# Designing a Minibinder for a Gag-pol Polyprotein

This site asks a binder to satisfy charges, backbone groups and greasy side chains within one small patch. Covering nonpolar surface is usually favorable, but polar groups that lose their water need new partners. The target is a Gag-pol polyprotein sequence from Lithospermum erythrorhizon, possibly a single domain. All structures and binding effects here are computed, and none is measured.

Target sequence: MGGDKPKMVLLNANNYAIWKTKMMDRLYVKQLAKPIEKKGVKPTEFTQDWNELDRRCLVYIRDYIDFGIIHHLENEETAYGCWTKLEGLYERKIAAHKVGLVRQLSKLRYLDDQPITEHLN

Starting binder: SVAAQIESTLAQMESTIAQIDVASDDDDLKARVRRELRNSRAKFRRLKKNGTQEELEEFYIMTRGVLKWIKWRLKTLQ

Computed backbone of the complex, before any changes:
């Protein structure tokens, strides 16, 4: 059966929001999402090998990280640890500049055009 | 001798990538790690000519992280 999936993008400093969405979709389709959905905590009813599932999830995530930033993840040994590290590095609290007053909120959907520049190194 | 540490790191990357070539049929993985070694060598040459000490140290940190990833990835194939 041919590979009909579009090519996955590598995470870099400029595409976290899109990468996160695409990665969650892929993890769900591959049945690897539980370590992220359950925040690294094995559900009581889970009867299969949790550590193997976590390892598979971790490998999958780390295969789609740009090498320019992979060193930020070198100490993360679990899928959820890796996931939260990436959130801490690249997910910004958008204050809406603390003043949502100057903004019209007739849409709300998604601010995909705006490059998100981290003030991390 | 950050430059010497970078040289050693790049040599270890090459050796580890050769092991991935043998251990894996994943052409995307192989192409990705070979491209990274090529790019790292090219960047190192530029930094040796024109880079500051701080730029070399940052490059060393990054390349150590890549080497750790490549070794870890090889281990997952075995």
């Amino acid at each position: 059966m041919g590979g009909d999936k579009p090519k996955m993008v590598l995470l870099n400093a400029n595409n976290y929001a899109i990468w996160k969405t695409k990665m969650m979709d892929r993890l769900y389709v591959k049945q690897l999402a539980k370590p992220i959905e359950k925040k690294g905590v094995k559900p009581t009813e889970f009867t299969q090998d949790w550590n193997e599932l976590d390892r598979r999830c971790l490998v999958y995530i780390r295969d789609y990280i740009d090498f320019g930033i992979i060193h930020h993840l070198e100490n993360e040994e679990t899928a959820y640890g890796c996931w939260t590290k990436l959130e801490g590095l690249y997910e910004r609290k958008i204050a809406a500049h603390k003043v949502g007053l100057v903004r019209q909120l007739s849409k709300l959907r998604y601010l995909d055009d705006q490059p998100i520049t981290e003030h991390l190194n | 001798s950050v430059a010497a540490q970078i040289e050693s790191t790049l040599a270890q990357m090459e050796s580890t990538i050769a092991q991935i070539d043998v251990a894996s049929d994943d052409d995307d993985l192989k192409a990705r790690v070979r491209r990274e070694l090529r790019n790292s060598r090219a960047k190192f040459r530029r930094l040796k000519k024109n880079g500051t000490q701080e730029e070399l140290e940052e490059f060393y940190i990054m390349t150590r992280g890549v080497l750790k990833w490549i070794k870890w990835r090889l281990k997952t194939l075995q």

The 78-residue binder meets the target with its second and third helices. Each mutant is built from and compared with the template, the best design so far. Mutations are always in the binder.

1. What does glutamate do in place of Arg32? This helix 2 arginine hydrogen-bonds to the backbone of target Asp63 and Ile65 and lies against Phe67, in a target loop. Result: Computed binding goes down sharply, and no reliable complex emerges. Glutamate probably cannot supply the hydrogen bond donors that backbone carbonyls need.

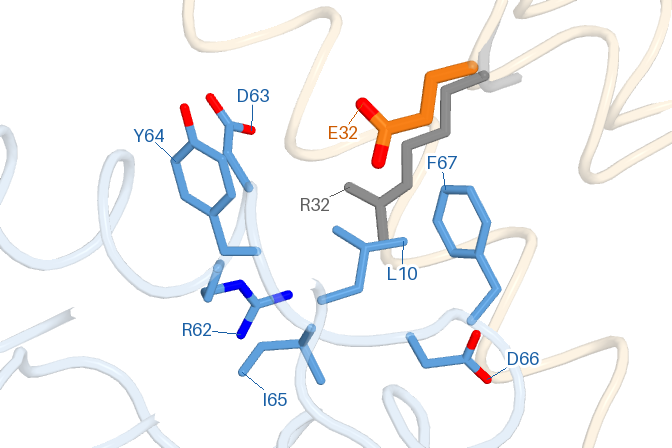
Glutamate (orange) in place of Arg32 (gray), overlaid on the template's pose near target Asp63, Ile65 and Phe67 (blue). Throughout, dashed lines are the polar contacts of just the one model drawn; the discussion ignores those that don't recur across predictions.

2. What about tyrosine in place of Val66 and aspartate in place of Trp72? On helix 3, Val66 touches target Phe67, while Trp72 covers target Leu58, Val59 and Arg62. Result: The pair is predicted to weaken binding. Tyr66 still meets Phe67, and Asp72 forms a salt bridge with Arg62. That bridge may not repay the lost coverage, though either mutation could be responsible.

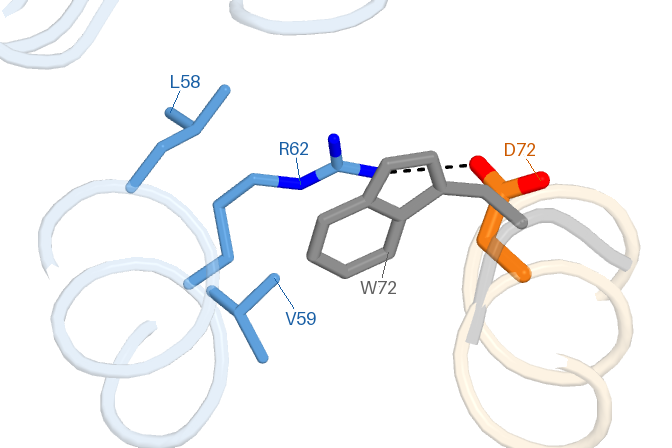
Aspartate in place of Trp72, with target Leu58, Val59 and Arg62.

3. How does the binder fare with serine in place of Val33 and phenylalanine in place of Lys68? Val33, on helix 2, grazes target Phe67; Lys68, on helix 3, forms a salt bridge with target Glu74. Result: This mutant is inferior by the score. Ser33 has no lasting contact, and Phe68 rests against target Arg62, Ile70 and Glu74. The binder shifts, and its Arg32 loses target Ile65 and Phe67, which may outweigh the new packing.

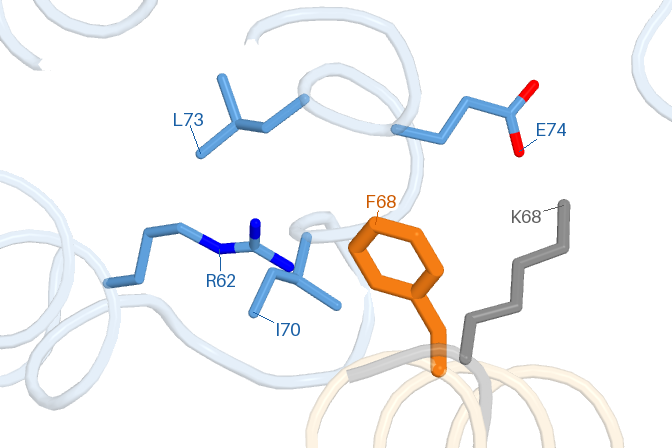
Phenylalanine in place of Lys68 near target Arg62, Ile70 and Glu74, with the old binder overlaid on the new pose.

4. What follows from lysine in place of Arg32 and serine in place of Glu36? Both original helix 2 residues touch target Phe67, and Arg32 also bonds to the target backbone. Result: The mutations are predicted to diminish binding greatly. Both replacements reach Phe67, but Lys32 bonds only to the Asp63 backbone, letting go of Ile65. Arginine's broad, forked tip may matter beyond its charge, although Ser36 could share the cost.

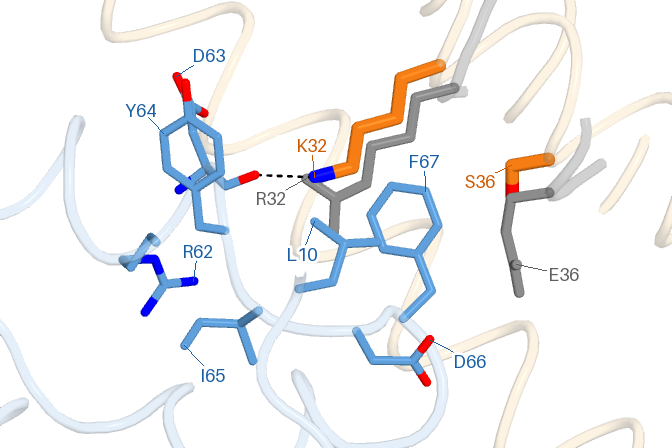
Lysine in place of Arg32 and serine in place of Glu36, with target Asp63, Ile65 and Phe67.

5. What happens with isoleucine in place of Met62 and methionine in place of Gly65? On helix 3, Met62 sits against target Gly68, and Gly65 lies just within reach of target Ile70, His71 and Glu74. Result: Computed binding drops steeply, leaving the binder's placement uncertain. A long side chain may crowd the space above the glycine, but this mutant cannot separate the two effects.

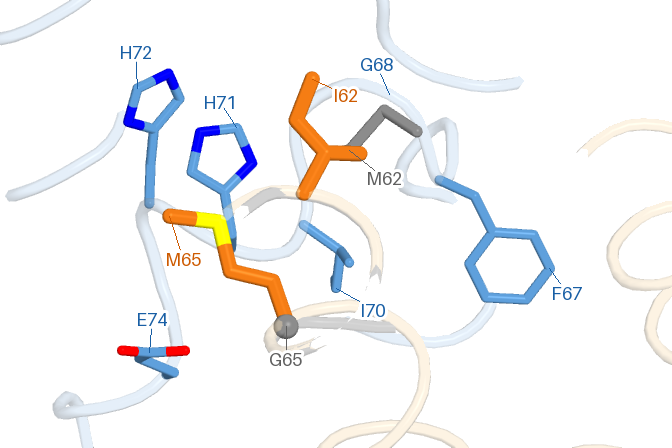
Isoleucine in place of Met62 and methionine in place of Gly65, overlaid on the template's pose near target Gly68, Ile70, His71 and Glu74.

6. What is the effect of serine in place of Arg73? This helix 3 arginine makes a salt bridge with Asp63, on a target helix. Result: Serine is predicted to impair binding severely, and no dependable arrangement is found. It is presumably too short, and lacks the charge, to partner the aspartate.

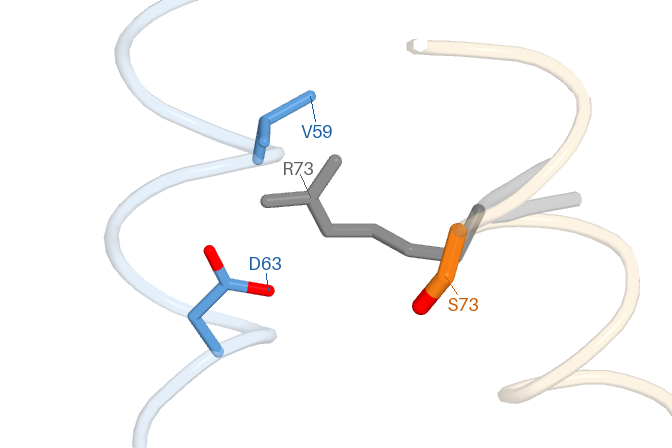
Serine in place of Arg73, overlaid on the template's pose beside target Val59 and Asp63.

7. And tryptophan in place of Arg73? A large aromatic ring now replaces the partner of target Asp63. Result: By the score this mutant is far inferior, with no trustworthy docking. Since small and large neutral residues both fare poorly, the missing charge is the likelier cause.

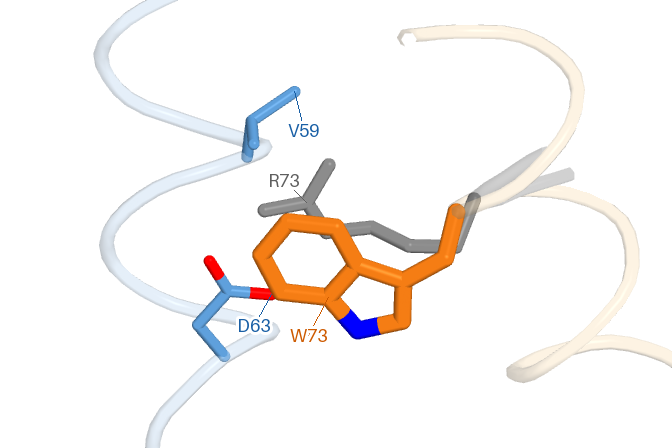
Tryptophan in place of Arg73, overlaid on the template's pose beside target Val59 and Asp63.

8. What comes of isoleucine in place of Glu36 and alanine in place of Ile61? Glu36 leans on target Phe67, while Ile61, on helix 3, brushes target His71. Result: Computed binding goes down a long way, and the complex is poorly defined. The old contacts do not explain so large a loss, and neither mutation is isolated.

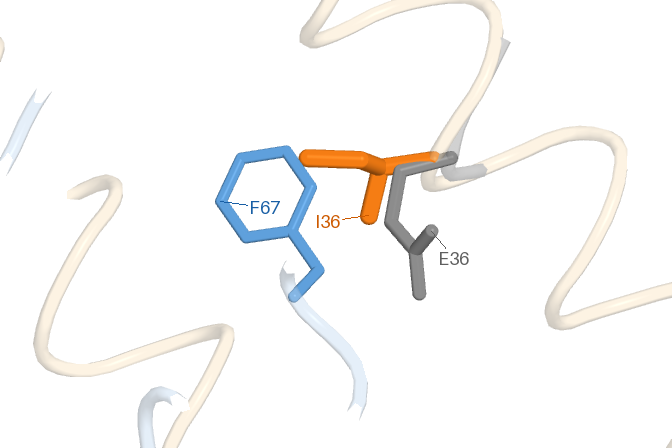
Isoleucine in place of Glu36, overlaid on the template's pose next to target Phe67.

9. How does tyrosine behave in place of Lys68? The lysine lies along target Glu74 and pairs with its charge. Result: Tyrosine is predicted to weaken binding greatly, and the binder finds no convincing position. Losing a flexible, positive neighbor for the glutamate is a plausible cause.

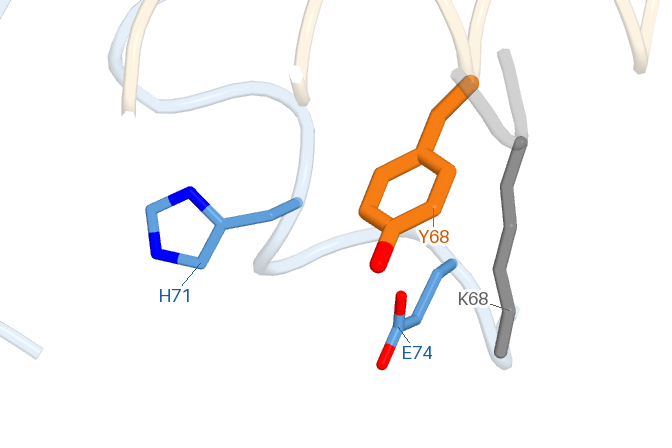
Tyrosine in place of Lys68, with target His71 and Glu74.

10. What about glycine in place of Arg32 with threonine in place of Arg73? These arginines meet target Asp63 through its backbone and side chain, respectively. Result: The score ranks this mutant far below the template, and its pose is unreliable. Neither replacement is likely to reach the aspartate, though their separate costs are unknown.

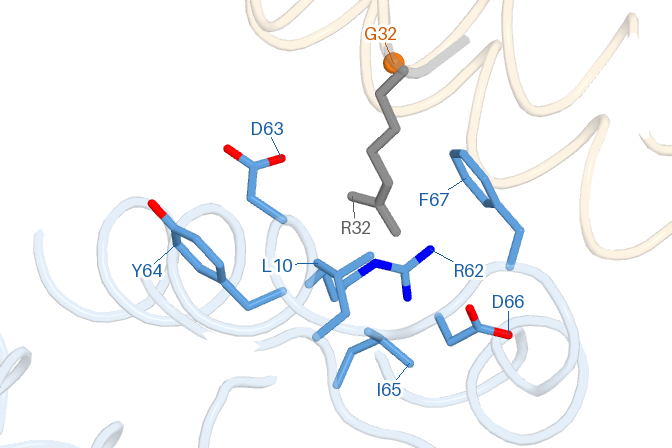
Glycine in place of Arg32, overlaid on the template's pose near target Asp63, Ile65 and Phe67.

11. What do isoleucine in place of Val66 and asparagine in place of Lys68 do together? Val66 touches target Phe67, and Lys68 pairs with target Glu74. Result: They are predicted to diminish binding. Ile66 keeps the ring contact, Asn68 hydrogen-bonds to Glu74, and binder Asp28 gains a salt bridge with target Lys7. A neutral hydrogen bond may be a poor substitute for the lysine's charge, but Ile66 could also contribute.

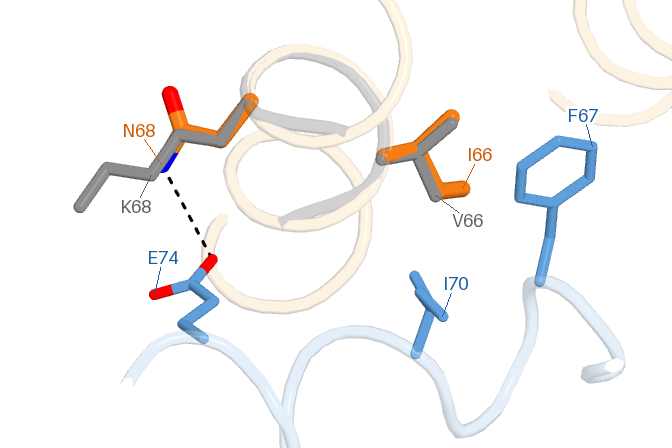
Isoleucine in place of Val66 and asparagine in place of Lys68 near target Phe67, Ile70 and Glu74, with the old binder overlaid on the new pose.

12. What happens with histidine in place of Arg32 and glutamine in place of Arg73? Both arginines engage target Asp63, and both replacements can donate hydrogen bonds. Result: Computed binding falls heavily, with no credible complex. These shorter, largely neutral side chains apparently cannot stand in for the arginine pair.

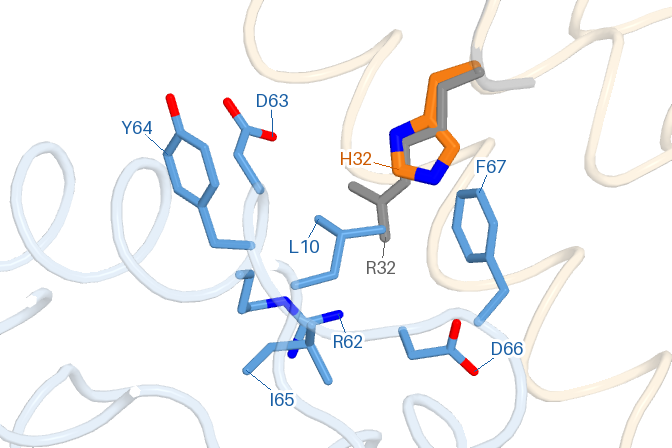
Histidine in place of Arg32, overlaid on the template's pose near target Asp63, Ile65 and Phe67.

13. How does leucine fare in place of Arg32? The arginine combines backbone hydrogen bonds with packing against target Phe67. Result: Leucine is predicted to impair binding badly, and the docking is unresolved. It could suit the ring but offers the carbonyls nothing, suggesting that nonpolar contact alone is insufficient here.

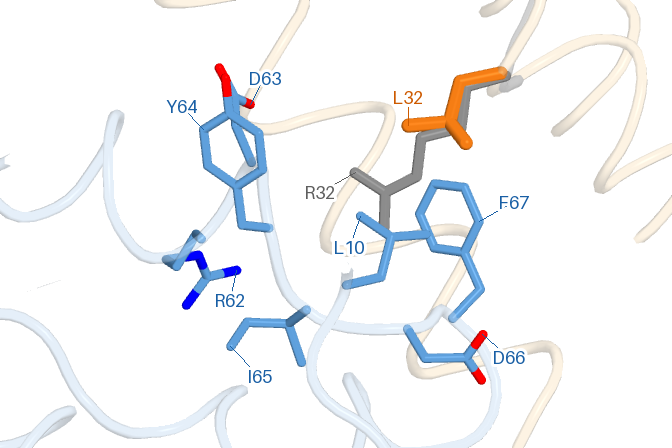
Leucine in place of Arg32, overlaid on the template's pose near target Asp63, Ile65 and Phe67.

14. What does phenylalanine do in place of Trp69? This helix 3 tryptophan nestles among target Arg62, Phe67 and Ile70 and hydrogen-bonds to the Arg62 backbone. Result: Computed binding goes up, and the mutant becomes the template. Phe69 keeps those neighbors without the hydrogen bond. The smaller ring may simply fit better.

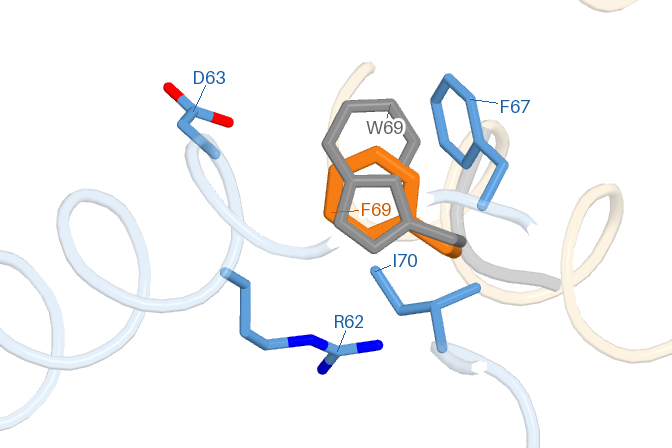
Phenylalanine in place of Trp69, among target Arg62, Asp63, Phe67 and Ile70.

15. What follows from isoleucine in place of both Val33 and Met62? Val33 skims target Phe67, and Met62 now lies against target Gly68 and His71. Result: The pair is predicted to boost binding, and both mutations join the template. Ile33 settles against Phe67, Ile62 makes only glancing contact, and binder Arg32 gains target Leu10. Fuller packing around Phe67 may help, though neither mutation is isolated. The presence of Ile62 here also points to Met65 as the likelier problem in mutant 5.

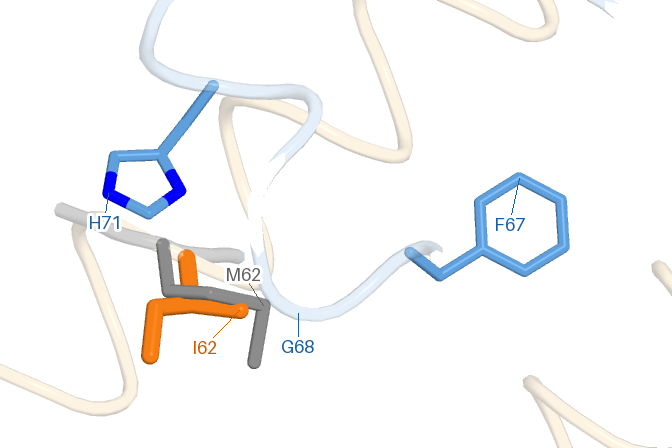
Isoleucine in place of Met62, with target Phe67, Gly68 and His71.

16. What is the effect of glutamine in place of Arg32? In this template, the arginine touches target Leu10 and Phe67 while bonding to the Asp63 and Ile65 backbone. Result: Glutamine is predicted to weaken binding drastically, and no reliable pose remains. Its amide probably lacks the reach and spread of donors that arginine offers.

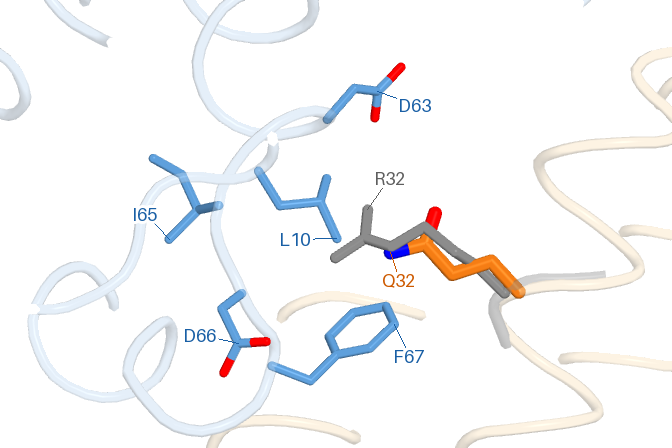
Glutamine in place of Arg32, overlaid on the template's pose near target Leu10, Asp63, Ile65 and Phe67.

17. How does arginine behave in place of Trp72? The tryptophan spreads over target Leu58, Val59 and the positively charged Arg62. Result: This mutant is superior by the score and becomes the template. Arg72 lies against target Arg62 and Glu74, hydrogen-bonds to the Glu74 backbone and forms a salt bridge with target Glu77. Binder Phe69 and Arg73 also close in on target Asp63, while binder Asp26 loses its like-charge approach to it. These changes seem to outweigh repulsion from Arg62.

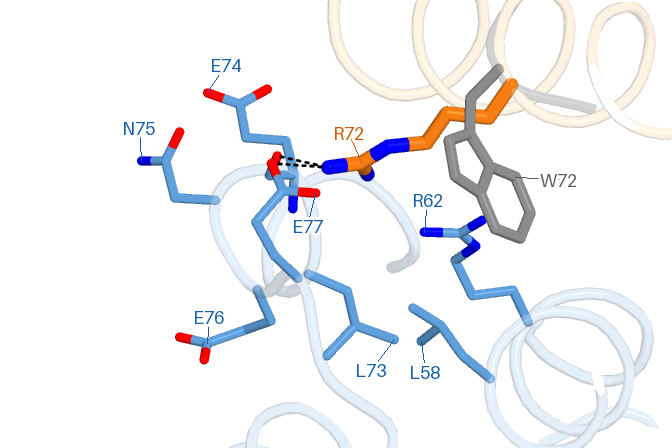
Arginine in place of Trp72, with target Leu58, Arg62, Glu74 and Glu77.

18. What about lysine in place of Arg72? The arginine links target Glu77 and the Glu74 backbone, close to target Arg62. Result: Computed binding goes down sharply, and the binder cannot be placed with confidence. Lysine keeps the charge, but its compact tip probably cannot span both partners or lie flat against Arg62.

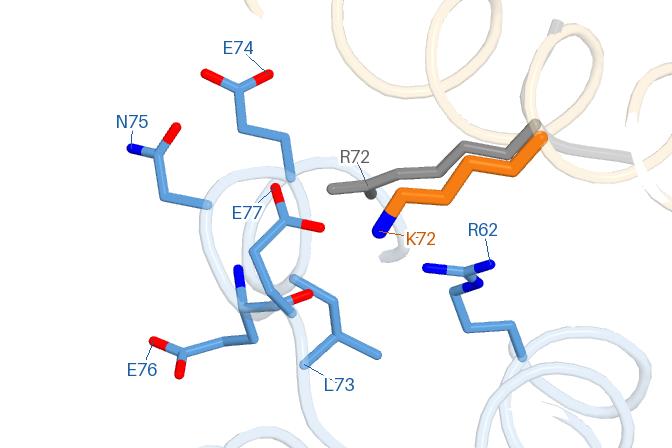
Lysine in place of Arg72, overlaid on the template's pose near target Arg62, Glu74 and Glu77.

19. What does asparagine do in place of Ile62? The isoleucine only brushes target Phe67, Gly68 and His71. Result: Computed binding is essentially unchanged, so the template keeps Ile62. Asn62 hydrogen-bonds to His71, perhaps merely replacing bonds to water.

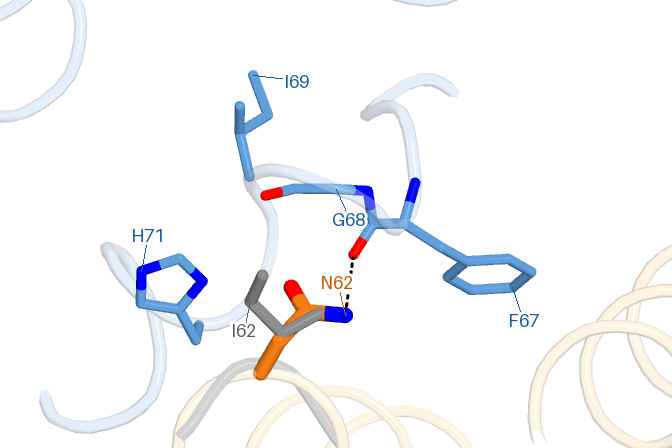
Asparagine in place of Ile62, with target Phe67, Gly68 and His71.

The best design overall is mutant 17, which carries Ile33, Ile62, Phe69 and Arg72. It is far superior to the start by the score, and its interface is predicted with confidence.

Final binder: SVAAQIESTLAQMESTIAQIDVASDDDDLKARIRRELRNSRAKFRRLKKNGTQEELEEFYIITRGVLKFIKRRLKTLQ

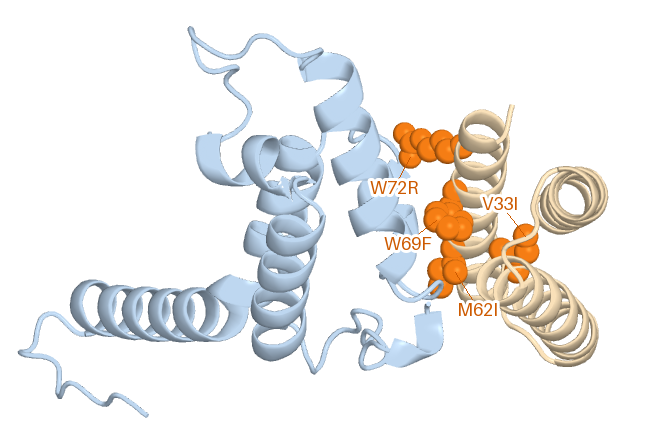
The final complex, with the target pale blue, the binder pale orange and the side chains that differ from the start as orange spheres.

For this target, the predictions favor arginine at binder positions 32, 72 and 73. Arg32 bonds to the target backbone at Asp63 and Ile65, Arg73 pairs with the Asp63 side chain, and Arg72 reaches Glu74 and Glu77. They also favor lysine at 68, which in the final model hydrogen-bonds to the Glu74 backbone while binder Arg64 supplies the salt bridge.

Between these polar contacts, the predictions favor phenylalanine at 69, against target Arg62, Phe67 and Ile70. Binder Glu36 and Val66 also flank Phe67, and Thr76 covers target Val59. Isoleucines at 33 and 62 are favored as a pair, though 62 accepts asparagine too.

The predictions argue against replacing any of the three key arginines, against neutral residues at 68 and, less certainly, against bulk at 65. Keeping the charge is no guarantee, as lysine at 72 shows: this surface appears to want arginine's reach and shape as well.